# Minibinder variants against a YiiX/YebB-like cysteine hydrolase

The target was a YiiX/YebB-like N1pC/P60 family cysteine hydrolase from Prolixibacteraceae.

Target sequence: MQKLKIIIMLFLVIGGTACPAQQPEVRLQPGDLLFRGAATGNLSEAIDKVTQTETETHFSHVGLVEHVDGSVFVLHADPKGGTCRVLLQEFLQPEKDSVEVVAYRLKAEWQNAIPEALGRARDMLGKPYNFSYILSDTAHYCSEFVHRAFVADSVFQLNPMTFKDPETGDFFPTWVDYYQKLELDIPEGLSGCNPNGMAASDKLERLGQVQ

Starting binder: MTLKEIIEKAFDLILDYELAKQRGDEDAEEKMEKYEKEYNEALEDFKEFVSEEETEFFENNMWDDFDAYMGMI

In silico complex, binder last:
């Protein structure tokens, strides 16, 4: 189901105040977090139409930056590959029309957590993706993988999950069908996390878009 | 079918495929092959609403689109 993507990076020197400052100036360091948002362009609009989302920047995925032998990698829990390590280029996904990726960094007083977090993340590789979103030691989902990597220093927090439409108080039908397929009760109120909540942490500093 | 119905069908098939893989039942390989075939058929319907390039992008990014579509975790 997956095709090889070829990323063609073109450096353009463009005059004017709107363009030159938008070259990627973010130098990723070990322990940085990369948040992926919904794709921009026509496909993103099609997804927005059917999901009825109004957010222009909605993070749906997060990964943890690691350096190995001078290359930049990302550690993450991915629905396809489970908990895995991928090249930065693979995580970024191609083209300027693709998903938005934003880098965040732990504030200085929390950076001492990074060496152990990277070690924990590596020890959690090779596990399946947790489609239930119920906390597990043997399967992980994207934000929970990062939360668990940083657990020794309590960097990030869990919150009660909700699968209810805030306007009606009813479960979204999509979630009812989803958990019926999993043969599980909807885990309403159980502890979890999500990329948007993690990005909003006061322990993180936004660095900027990574292209 | 509507664009919404096609996208929902595609995501259901992605989930079914990955659950069959994770469960590892005796018929897992047969199920995975069936769901992959049905997913590819759904992508043909998707092309009626978007360009071939956009269809290929959707196919290659479907796990991120899946997470965004589920949007409440």
């Amino acid at each position: 189901m997956q095709k090889l993507k070829i990323i063609i990076m073109l450096f353009l020197v463009i005059g004017g105040t709107a363009c030159p400052a938008q070259q990627p100036e973010v130098r990723l360091q070990p322990g940085d977090l990369l948040f992926r948002g919904a794709a921009t362009g026509n496909l993103s609009e099609a997804i927005d139409k059917v999901t009825q989302t109004e957010t222009e920047t909605h993070f749906s995925h997060v990964g943890l930056v690691e350096h190995v032998d001078g290359s930049v990698f990302v550690l993450h829990a991915d629905p396809k590959g489970g908990t895995c390590r991928v090249l930065l280029q693979e995580f970024l996904q191609p083209e300027k029309d693709s998903v938005e990726v934003v880098a965040y960094r732990l504030k200085a007083e929390w950076q001492n957590a990074i060496p152990e977090a990277l070690g924990r993340a590596r020890d959690m590789l090779g596990k399946p993706y947790n489609f239930s979103y119920i906390l597990s030691d043997t399967a992980h989902y994207c934000s929970e993988f990062v939360h668990r990597a940083f657990v020794a220093d309590s960097v990030f927090q869990l919150n009660p999950m909700t699968f209810k439409d805030p306007e009606t108080g009813d479960f979204f039908p999509t979630w009812v069908d989803y958990y019926q397929k999993l043969e599980l009760d909807i885990p309403e109120g159980l502890s979890g996390c999500n990329p948007n909540g993690m990005a909003a942490s006061d322990k993180l500093e936004r660095l900027g878009q990574v292209q | 079918m509507t664009l919404k119905e096609i996208i929902e069908k595609a995501f259901d098939l992605i989930l079914d495929y990955e659950l069959a893989k994770q469960r590892g039942d005796e018929d897992a390989e047969e199920k995975m092959e069936k769901y992959e075939k049905e997913y590819n058929e759904a992508l043909e319907d998707f092309k009626e609403f978007v360009s071939e390039e956009e269809t290929e992008f959707f196919e290659n990014n479907m796990w991120d689109d899946f997470d965004a579509y589920m949007g409440m975790i």

None of these binders was made or tested; all structures and binding effects are predictions.

## Helix 1 and its hydrophobic contacts

The first mutant, L3W, replaced a binder leucine that lay against target A46 and V50. When it was introduced into the starting design, predicted binding declined sharply. No reliable pose emerged; tryptophan was perhaps too bulky for this patch.

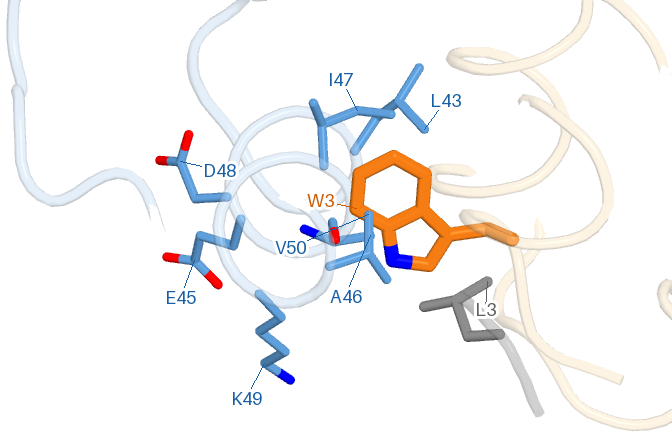
L3W overlaid on the earlier pose, with the old side chain gray, the new one orange and target residues, including A46 and V50, blue. Only one of the repeated predictions is pictured each time, with dashes for its possible hydrogen bonds; the description keeps to bonds found in a majority of the models.

E18I changed a helix 1 glutamate resting on target F131. It left the binder's predicted hold looser than that of the running best. The complex could not be modelled with confidence, so the cause remained unclear.

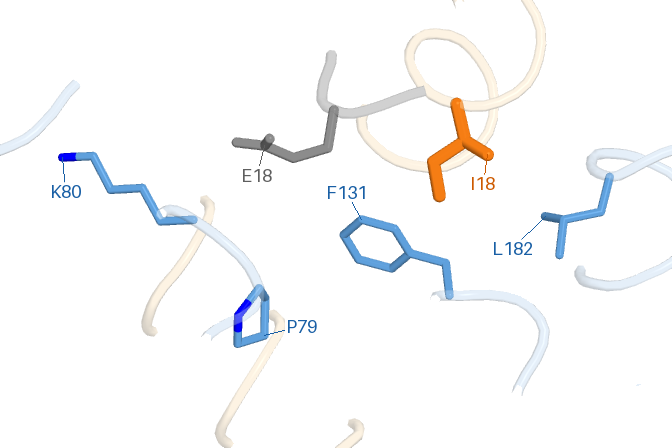
E18I overlaid on the earlier pose, near target K80 and F131.

L3K/F66Y altered the same leucine and a helix 3 phenylalanine touching target F131 and Y178. This mutant looked like a long step backward in the predictions. It had no dependable pose. Both substitutions added polarity at hydrophobic contacts, and either could have been responsible.

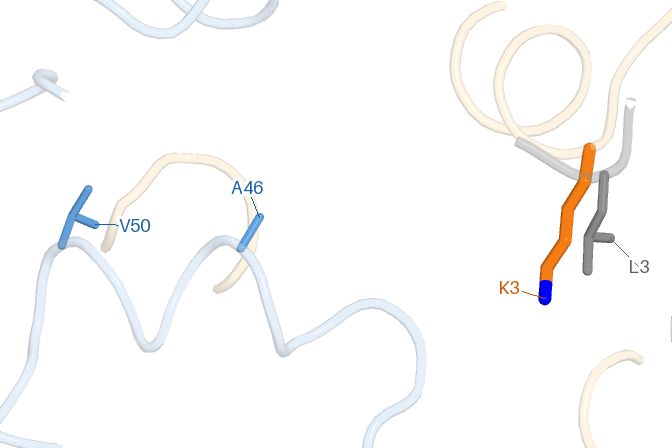
L3K beside target A46 and V50.

## The central face of helix 3

E59K/N61H replaced a glutamate with no steady target partner and an asparagine hydrogen-bonded to target Q93. With this pair, the binder was predicted to bind far more loosely. No convincing placement was found, and the charge reversal's effect could not be separated from the histidine's.

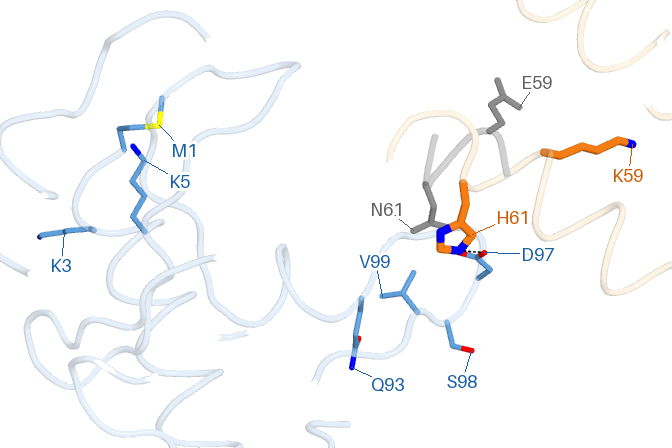
E59K/N61H with target K3, K5, Q93 and D97.

M62Y changed a methionine that made no lasting contact with the target. When it entered the running best, still the starting design, predicted binding held steady. The tyrosine reached target K80 while binder L3 lost target A46, possibly an even trade.

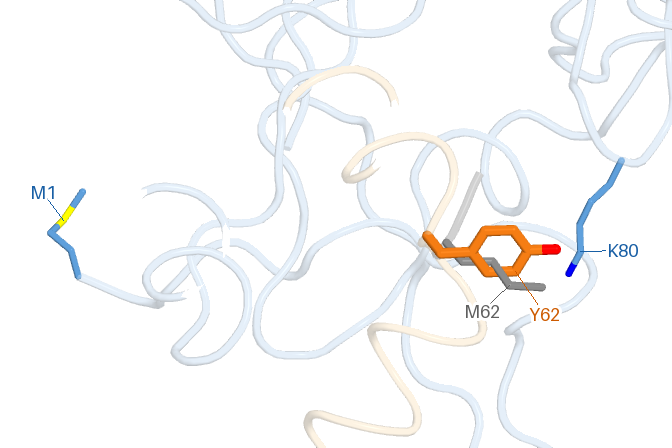
M62Y near target M1 and K80.

F46W/W63I enlarged a helix 2 residue lacking steady target contact and removed a tryptophan lying against target P79 and K80. The pair left the modelled hold much looser. No trustworthy pose resulted; losing the broad ring at 63 or crowding at 46 might explain it.

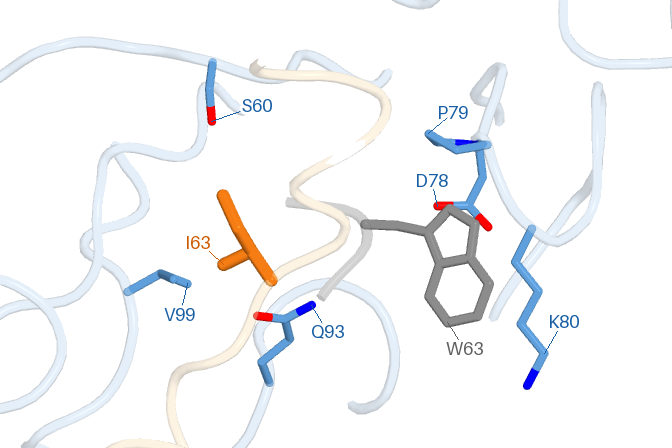
W63I overlaid on the earlier pose, near target P79 and K80.

D67H replaced an aspartate that sat against target S60. Honestly, this mutant looked like a large improvement in predicted binding, and it became the running best. The histidine hydrogen-bonded to target Y133. On helix 1, binder L19 gained target F131 and K181, and binder R23 bonded to the K181 backbone, although binder L15 and Q22 lost target L182 and P128, respectively. Histidine probably offered a better reach to the tyrosine while removing a poorly matched negative charge.

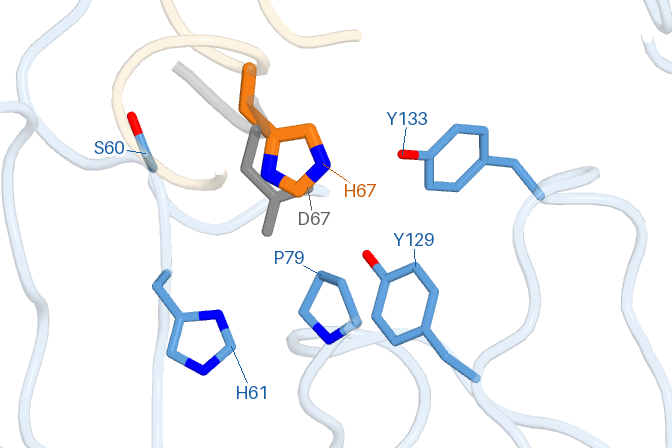
D67H among target S60, H61 and Y133.

F57V/M62E shrank a phenylalanine touching target A39, L43, E95, S98 and V99, and made the unengaged methionine acidic. This binder was predicted to bind more tightly, and both substitutions were carried forward. The valine kept target L43, and the glutamate formed a salt bridge with target K80. Charge pairing may have suited that lysine better than tyrosine packing had, but neither substitution was tried alone.

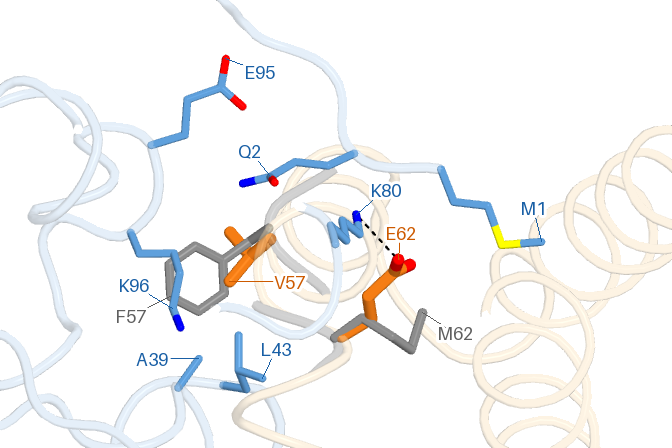
F57V/M62E with target A39, L43 and K80.

## The patch around target V50

I7Y/Y39V changed a helix 1 isoleucine touching target V50 and a helix 2 tyrosine touching target M1. When the pair was introduced, computed binding fell steeply. The pose shifted: binder Y7 met target L43, binder V39 had no steady partner, and binder K4 left target V50. New contacts, including a salt bridge from binder D12 to target K181, evidently did not compensate.

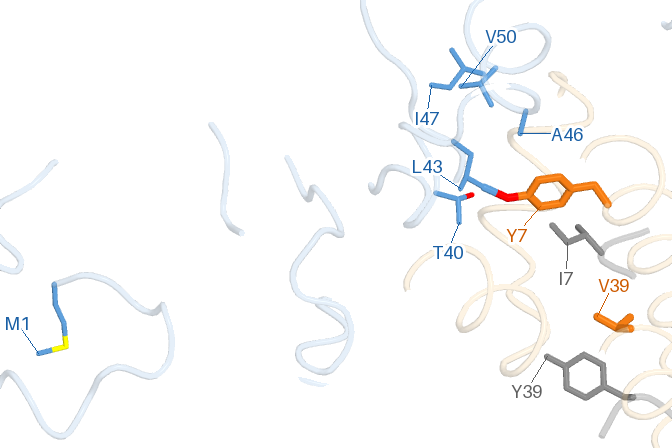
I7Y/Y39V with target M1, L43 and V50.

I7V/N60D shortened that isoleucine and replaced a helix 3 asparagine hydrogen-bonded to target E95. It left the expected hold far looser than that of the running best. No pose was reliable. Valine may have underfilled the patch, or aspartate may have repelled target E95.

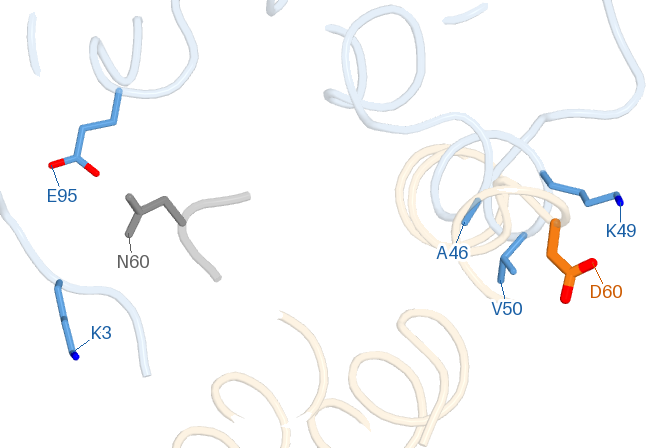
N60D overlaid on the earlier pose, with target K3 and E95.

## The binder's tail and the flanks of the interface

D12E/I73R lengthened a helix 1 aspartate that grazed target K181 and replaced the terminal isoleucine, which lay against target Y133, F163 and W175. In the predictions this mutant looked like a wash, and it was not kept. The glutamate formed a salt bridge with target K181, while the arginine only brushed target N194, so gain and loss may have cancelled.

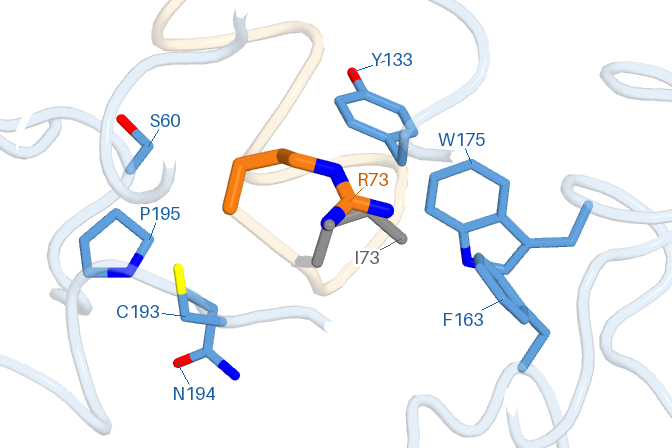
I73R near target Y133, W175 and N194.

I14L/N61H changed residues then touching target M1 and A39, respectively. This binder was predicted to bind much like the running best, which stayed in place. The leucine kept target M1, and the histidine met target A39 and V99 and hydrogen-bonded to Q93. Its tolerance here suggested that E59K caused the earlier loss, though the background differed.

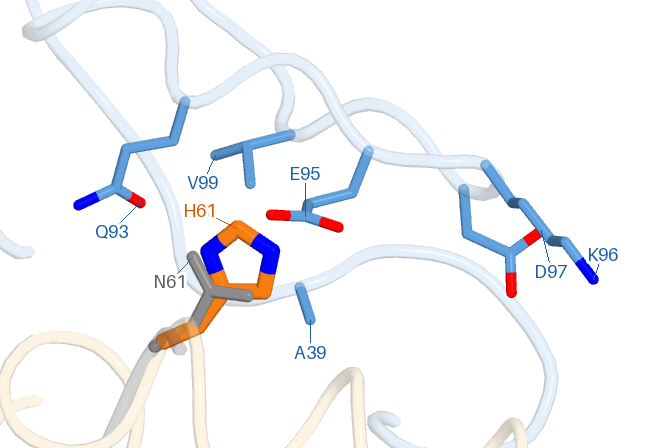
N61H among target A39, Q93 and V99.

D16E/F46L replaced a helix 1 aspartate salt-bridged to target K181 and a phenylalanine that by then touched target I47. When both entered the running best, predicted binding improved, and they were retained. The glutamate touched target K181 without bridging, and the leucine had no steady target contact. Binder D12 took up the bridge, binder L15 regained target L182, and binder Y17 and Y39 left target M1. The benefit may have come indirectly, from the helices resettling.

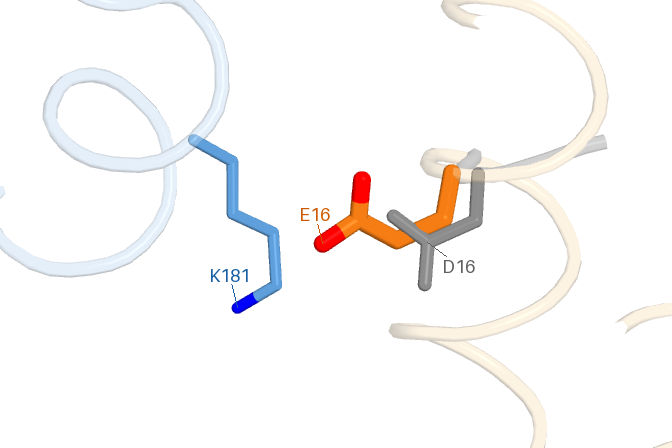
D16E beside target K181.

E16D/I73G reverted the glutamate on target K181 and removed the terminal side chain touching target Y133 and W175. It left the predicted hold about as it was and was not adopted. The salt bridge from position 16 returned, while the glycine only skimmed the target around N194. Binder L46 and F58 gained target L43, perhaps offsetting packing lost at the tail and elsewhere.

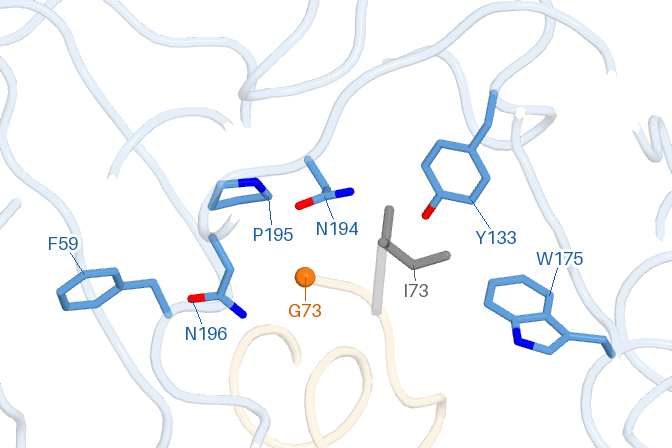
I73G near target Y133, W175 and N194.

## The leucines of helix 1

L3W/L19V changed one leucine touching target A46, I47 and V50 and another touching target F131, K181 and L182. This mutant looked like a major step backward in computed binding. The tryptophan lay on target L43 and A46, away from I47 and V50, and the valine scarcely reached target K181 and L182. L3W had already fared badly alone, so it probably contributed, and the shorter valine may have added to the loss.

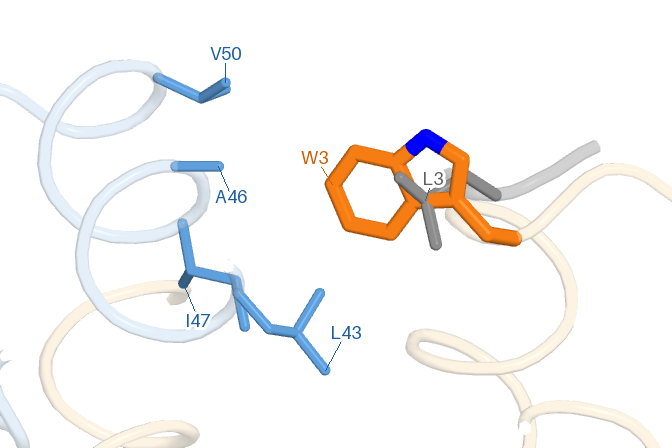
L3W among target L43, A46, I47 and V50.

## The whole interface

The best design carried D16E/F46L/F57V/M62E/D67H and was predicted to bind far better than the start.

Final binder: MTLKEIIEKAFDLILEYELAKQRGDEDAEEKMEKYEKEYNEALEDLKEFVSEEETEVFENNEWDDFHAYMGMI

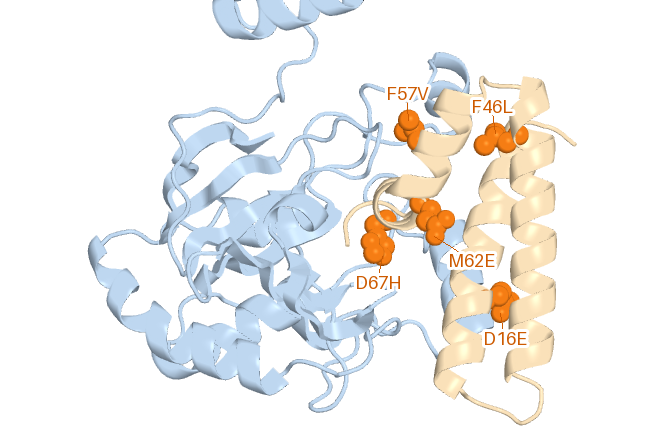
The final complex, with the target pale blue, the binder pale orange and side chains differing from the start as orange spheres.

The predictions most clearly favored histidine at binder position 67, within hydrogen-bonding reach of target Y133. On helix 1 they favored medium-sized aliphatic side chains: L3 and I7 against target V50, and L15 and L19 around target K181 and L182. The best design also kept binder W63 on target P79 and K80, and binder F66 and M70 on target Y178. Its acidic D12, E62 and D64 paired with target K181, K80 and R36, respectively. Smaller hydrophobic residues at binder positions 46 and 57 were favored, though only tried in pairs, while position 73 appeared tolerant.

The predictions disfavored tryptophan at binder position 3 and isoleucine in place of E18. Paired substitutions also argued, less certainly, against lysine at 3 or 59, resizing I7, and removing the ring of W63.